The starting design was a 64-residue minibinder that rested two helices against the flagellar protein FliJ from Ruegeria.

Target sequence: MTRAKLRDLAAVTAASFEREFQKLKPILEAESRIQAQISALNAQVAQTASDAAQTPGYQIAGADVLWHGWESRTRRDLNTELARVRSRKLAMMEDLRRAFGRKQAVESLQRDQETALRIARARKLINQ

Starting design: MSVKIDTSKIETDDDIIDVFIALMKAGDDDANEAIDMLLDVLFDDDLDDDEKVERAKEIIEEFQ

The predicted pose of the binder on its target:
Amino acid sequence: MTRAKLRDLAAVTAASFEREFQKLKPILEAESRIQAQISALNAQVAQTASDAAQTPGYQIAGADVLWHGWESRTRRDLNTELARVRSRKLAMMEDLRRAFGRKQAVESLQRDQETALRIARARKLINQ
Amino acid sequence: MSVKIDTSKIETDDDIIDVFIALMKAGDDDANEAIDMLLDVLFDDDLDDDEKVERAKEIIEEFQ
Repeated sequence: MTRAKLRDLAAVTAASFEREFQKLKPILEAESRIQAQISALNAQVAQTASDAAQTPGYQIAGADVLWHGWESRTRRDLNTELARVRSRKLAMMEDLRRAFGRKQAVESLQRDQETALRIARARKLINQ
Repeated sequence: MSVKIDTSKIETDDDIIDVFIALMKAGDDDANEAIDMLLDVLFDDDLDDDEKVERAKEIIEEFQ
């Protein structure tokens, strides 16, 4: 195996790994955004409960029902989207692991070749 | 496989690397499986260079 050919292979596997990583980045960002929206919803639920507890006898007929309906639909929609993003994340993690494994294997071949060349050069100098 | 490889042109380890790169560019499921099998051949210390070439040709023929 020539050093130039093995270097070309190393470049291709490194580029493939980088491409898979770039595909994963927006999926991680989407997961983070949806989690932040769920946290904001949880904060709204907690604030609404606190407001109701601090206003004894306060009831707006129908408004609390509309609020709970909206909250339930919104939570369901966010959880559905989170599940879709996580399913996509798992599939892309598998692709990334494979690309990384190939990159690491080729880098190991490069190290082994470099070691063999150093040993051969040292033996040649001894036999001068 | 979405790429067609002439196995009669696989004569050396450098030719195995050219095949590997072509399969990486193709990127389909069959090409990915062939790549993983070719990596196993390259790491197999029990195979000499001629045996590695013959094993690589066998692997590629399985996917064509």

All structures and binding effects described here were computed, and none was measured.

On binder helix 1, Ile17, Phe20, Ile21 and Met24 covered a largely nonpolar target patch that included Met1, Leu9, Val12 and Thr13. Beside them, binder Asp14 hydrogen-bonded to target Thr2, and binder Asp18 formed a salt bridge with target Lys5. On helix 2, Asn32, Ile35, Asp36 and Leu39 gathered around target Arg102, while binder Leu42 and Phe43 reached target Leu109.

Each candidate was made from the best design so far, called the reference, and compared with it. The starting design was the first reference.

## Candidate 1

Binder Leu42, which lay against target Leu109, was changed to Lys. Predicted affinity decreased, and the change was dropped. No reliable pose emerged, but a charged amine was probably a poor partner for a nonpolar leucine.

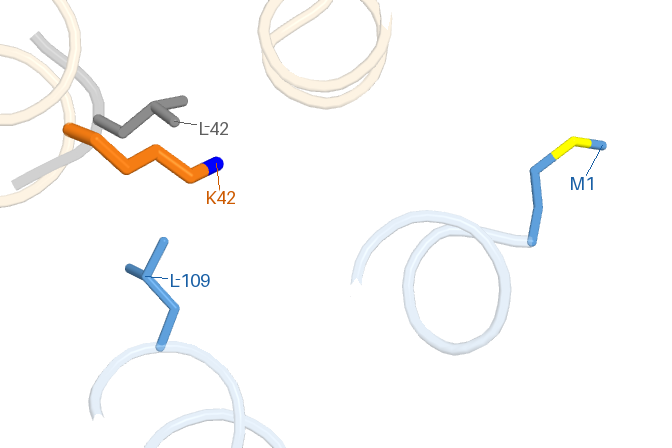
Leu42 to Lys, with the old side chain in gray, the new one in orange, and target Met1 and Leu109 in blue. In every panel, a dashed line is a polar contact in that particular model; a bond that most other predictions lack is treated as absent in the text.

## Candidate 2

Asp36 to Gln and Leu39 to Tyr altered two partners of target Arg102, the first joined to it by a salt bridge and the second by packing. The pair was expected to hurt and was not kept. The binder could not be placed with confidence. Either the missing negative charge or the bulkier ring could have disturbed the site around the arginine.

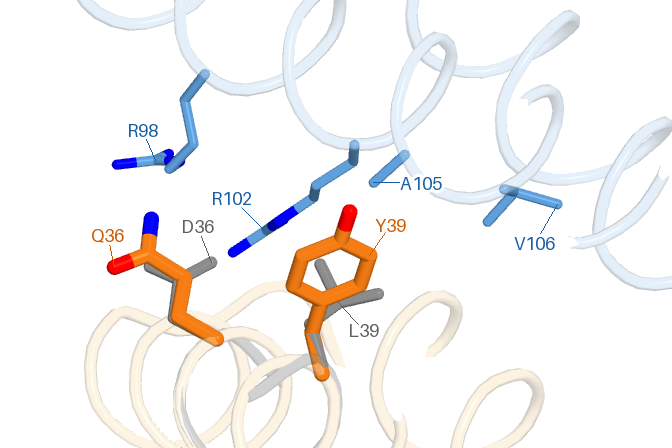
Asp36 to Gln and Leu39 to Tyr, overlaid on the reference pose, with target Arg98, Arg102, Ala105 and Val106.

## Candidate 3

Met24 to Leu was combined with Phe43 to Lys. The methionine had touched target Val12 and Thr13, and the phenylalanine target Ala105, Ser108 and Leu109. Predicted affinity increased greatly, and this candidate became the reference.

Leu24 retained target Val12, and Lys43 retained target Leu109. Binder Asp18 added packing against target Lys5, while binder Leu42 lost steady contact with target Leu109. The contacts did not readily explain the gain. Leucine's lower flexibility or lysine's compatibility with water may have contributed, but neither change was tested alone.

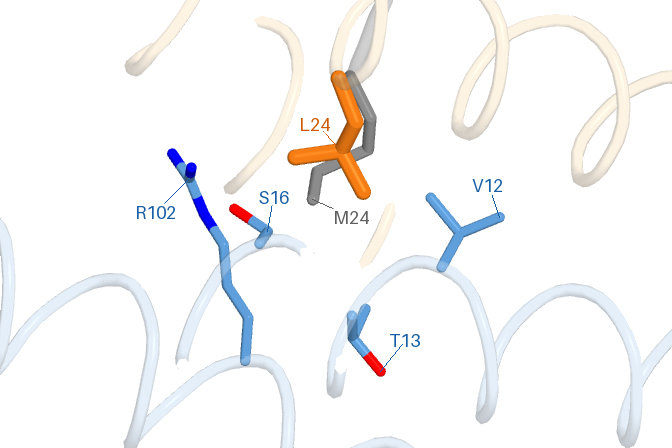
Met24 to Leu, with target Val12, Thr13, Ser16 and Arg102.

## Candidate 4

Phe20 to Val and Leu24 to Lys replaced side chains that met target Leu9 and Val12, respectively. A large decrease in predicted affinity followed, so the reference stood. There was no dependable pose. Valine may have been too short, and lysine may have brought a charge into a nonpolar patch.

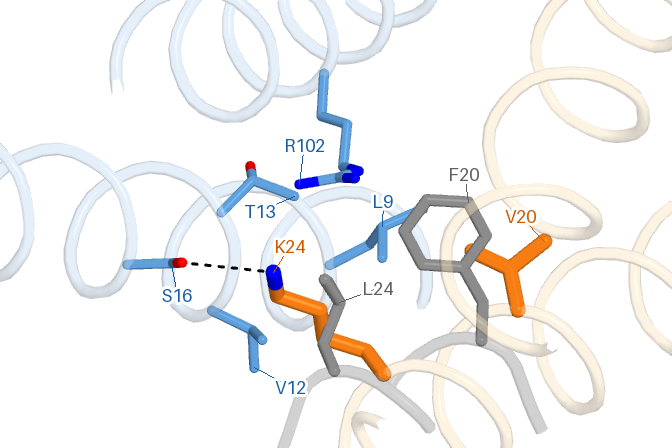
Phe20 to Val and Leu24 to Lys, near target Leu9, Val12 and Thr13.

## Candidate 5

This candidate carried Asn32 to Tyr and Lys43 to Asn. Asn32 had touched target Arg98 and hydrogen-bonded to target Arg102, while Lys43 had leaned on target Leu109. The changes were expected to hurt greatly and were discarded. The binding geometry was uncertain. Tyrosine may have fitted poorly between the arginines, or the short asparagine may have lacked lysine's reach.

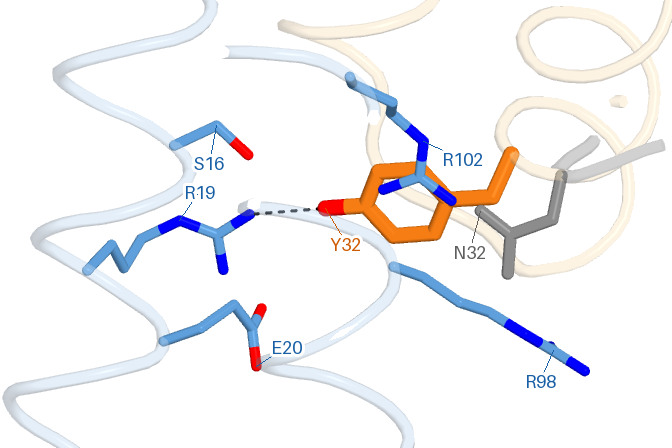
Asn32 to Tyr, with target Ser16, Arg19, Glu20, Arg98 and Arg102.

## Candidate 6

Asn32 to Gln lengthened the amide side chain beside target Arg98 and Arg102. Predicted affinity was about the same, and the reference kept Asn32. Glutamine preserved the packing against Arg98 and the hydrogen bonds to Arg102, which probably explained the tolerance. Binder Phe20 and Leu24 also picked up target Thr13, without evident benefit.

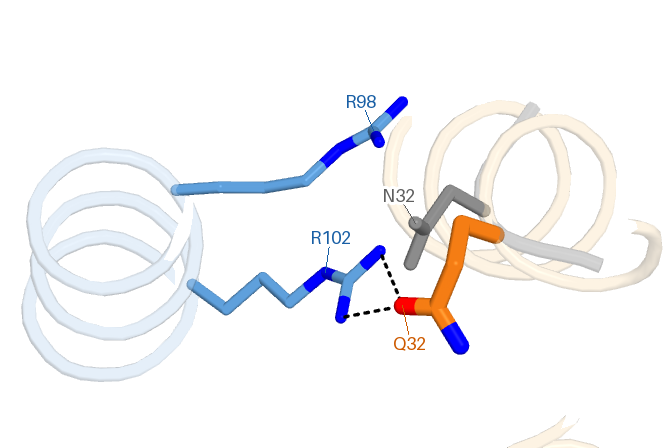
Asn32 to Gln, beside target Arg98 and Arg102.

## Candidate 7

Asp14 to His and Asp18 to Lys replaced two acidic residues on helix 1. Asp14 had hydrogen-bonded to target Thr2 and touched target Lys5, the salt-bridge partner of binder Asp18. Predicted affinity decreased sharply, and neither change was retained.

The binder adopted a different pose, in which His14 met target Leu28 and Lys18 had no consistent partner. The aspartates probably helped position helix 1, and a lysine facing target Lys5 would have turned attraction into repulsion.

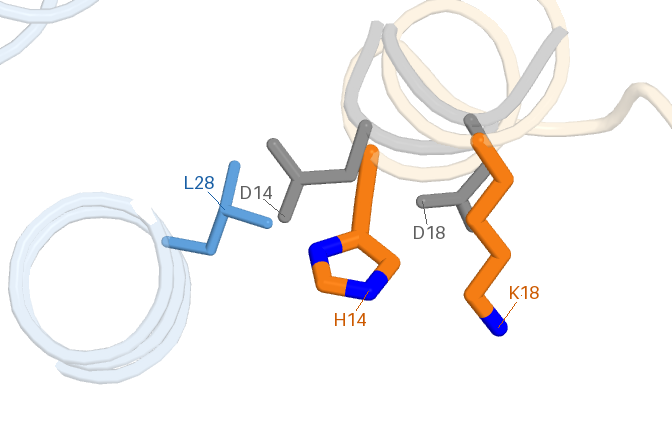
Asp14 to His and Asp18 to Lys, with target Leu28 and the reference binder overlaid on the candidate's pose.

## Candidate 8

Ile17 to Val was paired with Leu42 to Arg. Ile17 had nestled against target Met1, Lys5 and Leu9, whereas Leu42 only grazed target Met1, Leu9 and Leu109. This combination was expected to hurt substantially and was set aside. No trustworthy pose was found. Reduced packing at position 17 and a charge among nonpolar neighbors at position 42 were both plausible causes.

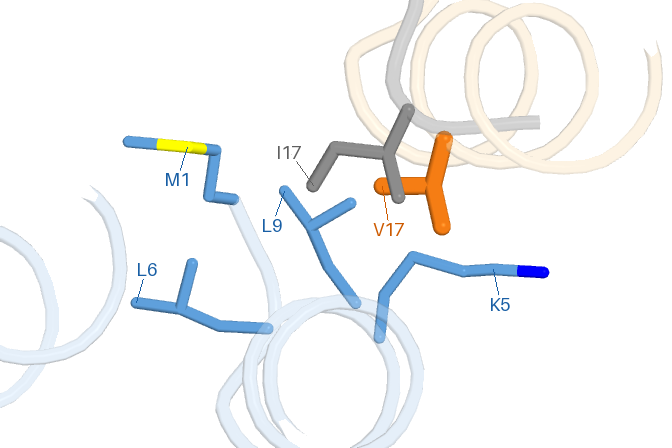
Ile17 to Val, overlaid on the reference pose, with target Met1, Lys5, Leu6 and Leu9.

## Candidate 9

The changes were Asp13 to Leu and Asp30 to Glu. Asp13 had touched target Met1, and Asp30 had no lasting contact with the target. Predicted affinity barely moved, leaving the reference in place. Leu13 still met target Met1 and Glu30 stayed off the interface, while binder Asp18 lost its packing against target Lys5. The contact at position 13 apparently did not require a charge.

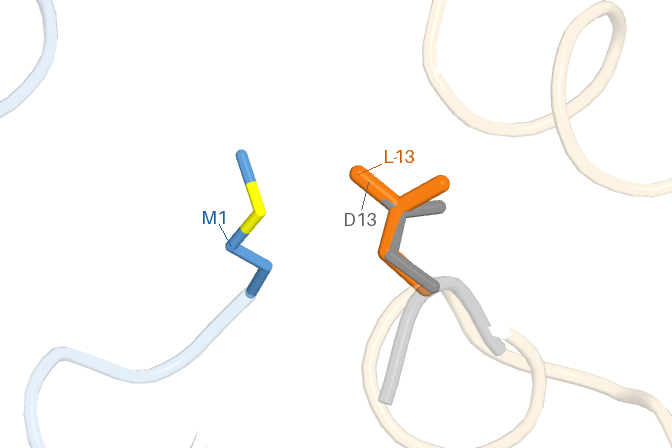
Asp13 to Leu, beside target Met1.

## Candidate 10

Leu42 to Tyr put an aromatic ring where leucine had lightly brushed target Met1, Leu9 and Leu109. Predicted affinity decreased greatly, and leucine stayed. Without a credible pose, the contacts offered no explanation, although the larger ring may have been hard to accommodate in this particular sequence.

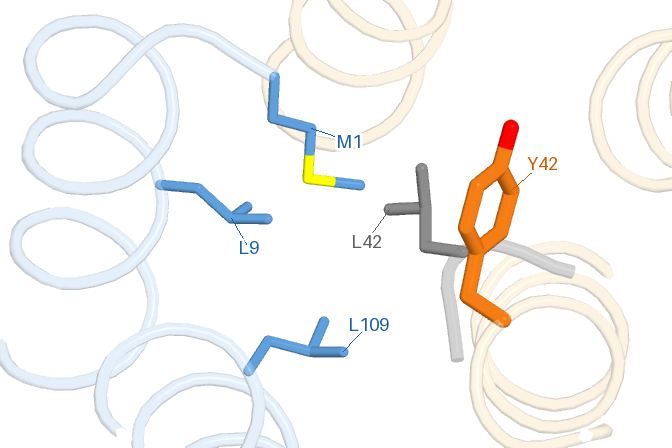
Leu42 to Tyr, with target Met1, Leu9 and Leu109.

## Candidate 11

Leu24 to Gln placed a polar amide at the position facing target Val12. It was expected to hurt considerably and was not adopted. Gln24 still touched Val12, but packing was lost between binder Asp18 and target Lys5, and between binder Ile21 and target Asp8. Contact alone seemed insufficient: valine's side chain offers an amide no hydrogen bonds to replace those it makes with water.

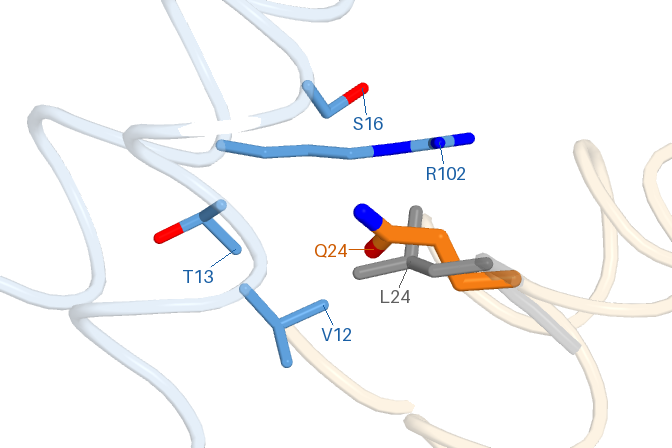
Leu24 to Gln, with target Val12, Thr13, Ser16 and Arg102.

## Candidate 12

Asp13 to Val altered a residue resting on target Met1. The predicted effect was neutral, so the reference was retained. Val13 maintained that contact, and binder Asp14 also reached the methionine. As with leucine, a nonpolar side chain here appeared to offer little.

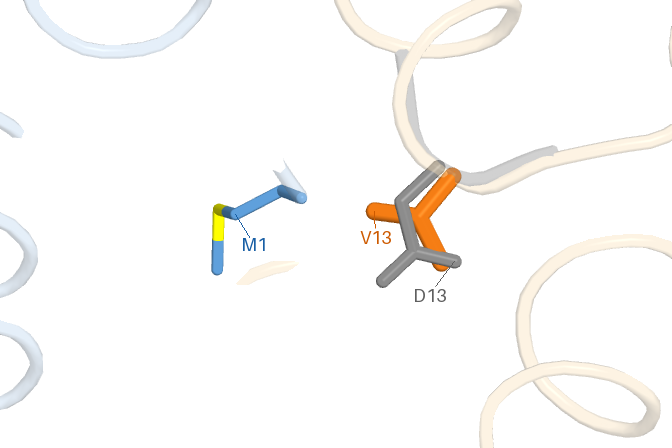
Asp13 to Val, next to target Met1.

## Candidate 13

Leu24 to Phe enlarged the nonpolar side chain against target Val12. Predicted affinity decreased steeply, and the change was rejected. The binder's placement was unresolved. Taken with the glutamine result, this suggested that position 24 was sensitive to size and shape as well as polarity.

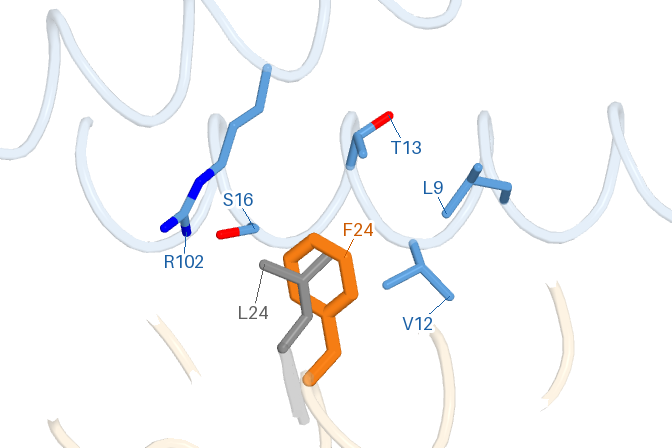
Leu24 to Phe, near target Leu9, Val12, Thr13 and Arg102.

## Candidate 14

Asp13 to Thr accompanied Leu42 to Tyr. Asp13 had contacted target Met1, and Leu42 had skimmed target Met1, Leu9 and Leu109. Predicted affinity was essentially unchanged, and the reference remained.

Tyr42 settled against target Leu109, while Thr13 had no stable contact. Binder Ile17 traded target Met1 for Leu6, and binder Asp14 lost its hydrogen bond to the target Thr2 backbone and its packing against target Lys5. Binder Leu24 and Asn32 gained packing against target Thr13 and Arg102, respectively. Since Tyr42 alone was expected to hurt greatly, Thr13 appeared to compensate, perhaps by letting the contacts around target Met1 rearrange.

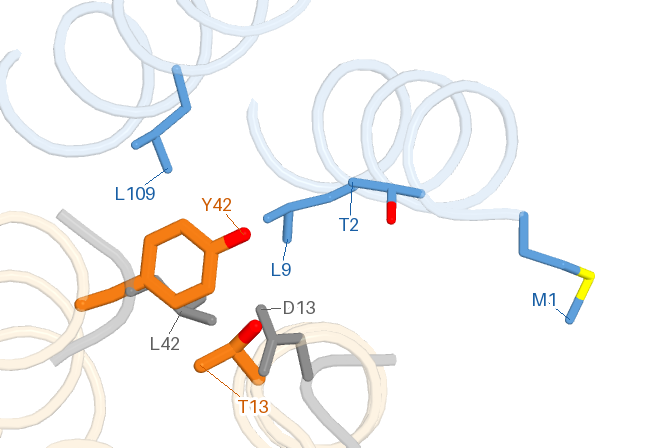
Asp13 to Thr and Leu42 to Tyr, with target Met1, Thr2, Leu9 and Leu109.

## Candidate 15

Ile17 to Tyr replaced the side chain seated among target Met1, Lys5 and Leu9. The change was expected to hurt severely and was dropped. No convincing pose resulted. A long ring with a polar tip probably did not fit the space that isoleucine had filled.

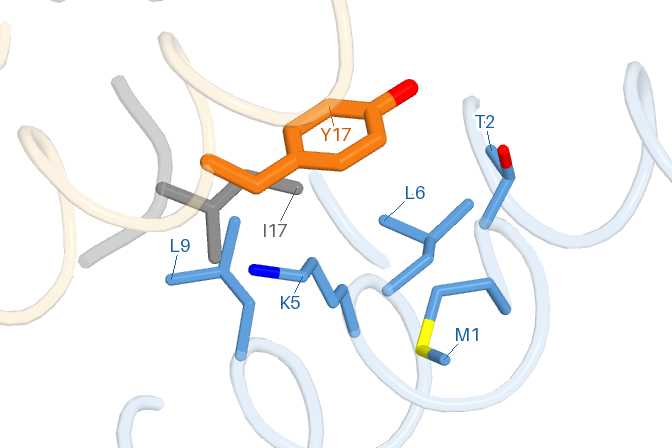
Ile17 to Tyr, with target Met1, Thr2, Lys5, Leu6 and Leu9.

## Candidate 16

Phe20 to Leu exchanged the ring facing target Leu9 for a smaller aliphatic side chain. Predicted affinity increased, making this candidate the reference.

Leu20 kept the contact with target Leu9. Binder Ile17 gained target Leu6 and binder Leu42 regained target Leu109, although binder Leu39 lost a contact with target Ala105. Removing the ring may have let neighboring side chains settle closer while keeping the patch covered.

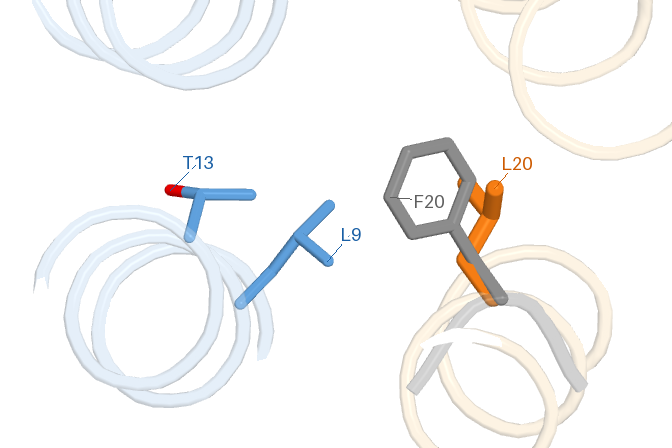
Phe20 to Leu, with target Leu9 and Thr13.

## Candidate 17

Leu24 to Ala and Leu39 to Ala shortened the side chains touching target Val12 and Arg102, respectively. The decrease in predicted affinity was large, and both leucines were kept. The complex could not be modeled reliably. Lost nonpolar packing was the likely cause, though the share of each position was unknown.

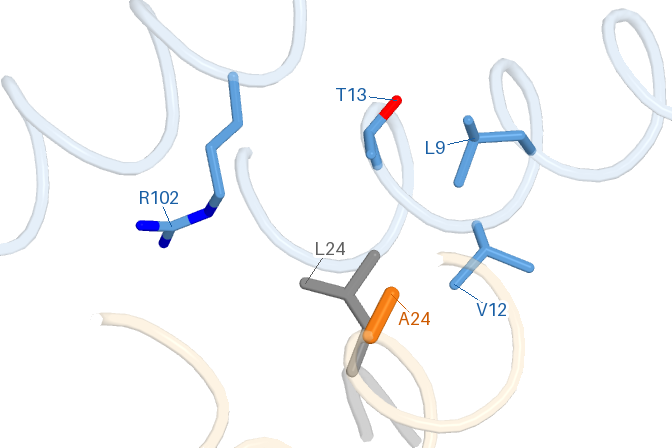
Leu24 to Ala, with target Leu9, Val12, Thr13 and Arg102.

## Candidate 18

Asp13 to Val was combined with Asn32 to Glu. Asp13 had touched target Met1, while Asn32 had met target Arg98 and hydrogen-bonded to target Arg102. Predicted affinity stayed about level, and the reference held.

Val13 still touched target Met1. Glu32 formed salt bridges with both target arginines and preserved the backbone hydrogen bond to Arg102. The cost of removing water from the charged groups may have offset their attraction.

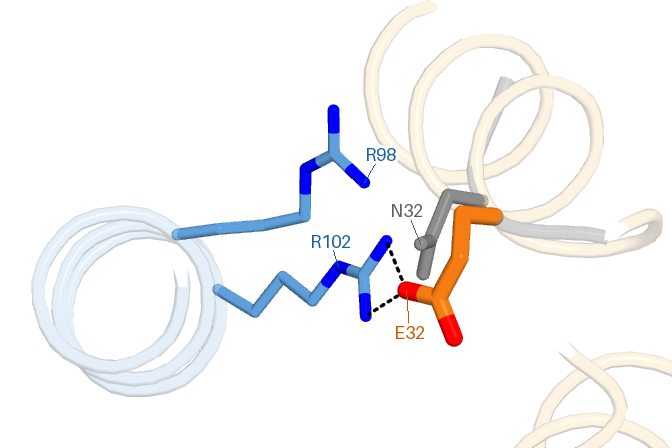
Asn32 to Glu, beside target Arg98 and Arg102.

## What the predictions favored

The best design was candidate 16, which carried Phe20 to Leu, Met24 to Leu and Phe43 to Lys. Its predicted affinity was far above that of the starting design, and its interface was modeled with confidence.

Final design: MSVKIDTSKIETDDDIIDVLIALLKAGDDDANEAIDMLLDVLKDDDLDDDEKVERAKEIIEEFQ

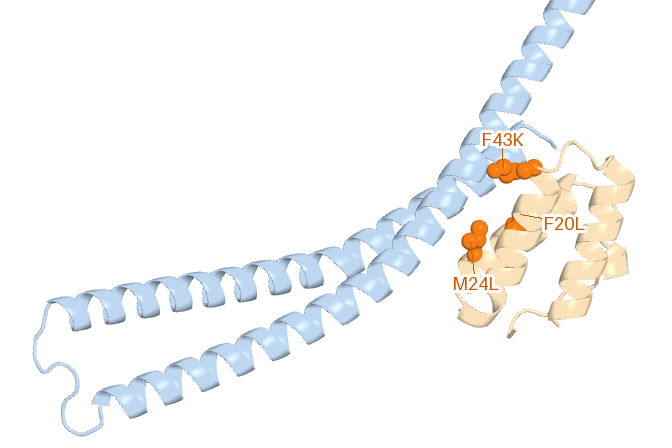
The whole final complex, with the target in pale blue, the binder in pale orange and the side chains that differ from the start as orange spheres.

The predictions favored medium-sized aliphatic side chains on binder helix 1, with Ile17, Leu20, Ile21 and Leu24 covering target Leu6, Leu9 and Val12. Polar contacts flanked this patch: binder Asp14 and Asp18 engaged target Thr2 and Lys5, while binder Asn32 and Asp36 held target Arg102, supported by packing from binder Ile35 and Leu39. These aspartates were changed only in paired changes, so their individual importance remained an inference. Binder Leu42 and Lys43 completed the interface at target Leu109 and Ala105.

Binder position 13 tolerated several side chains, and position 32 accepted Gln or Glu without predicted gain. The predictions argued against Tyr at 17, Phe or Gln at 24, and positive charge at 42, where Tyr was tolerated only alongside Thr13. They also disfavored combinations that shortened the interface's nonpolar side chains to Val or Ala, or removed the acidic partners of target Lys5 and Arg102.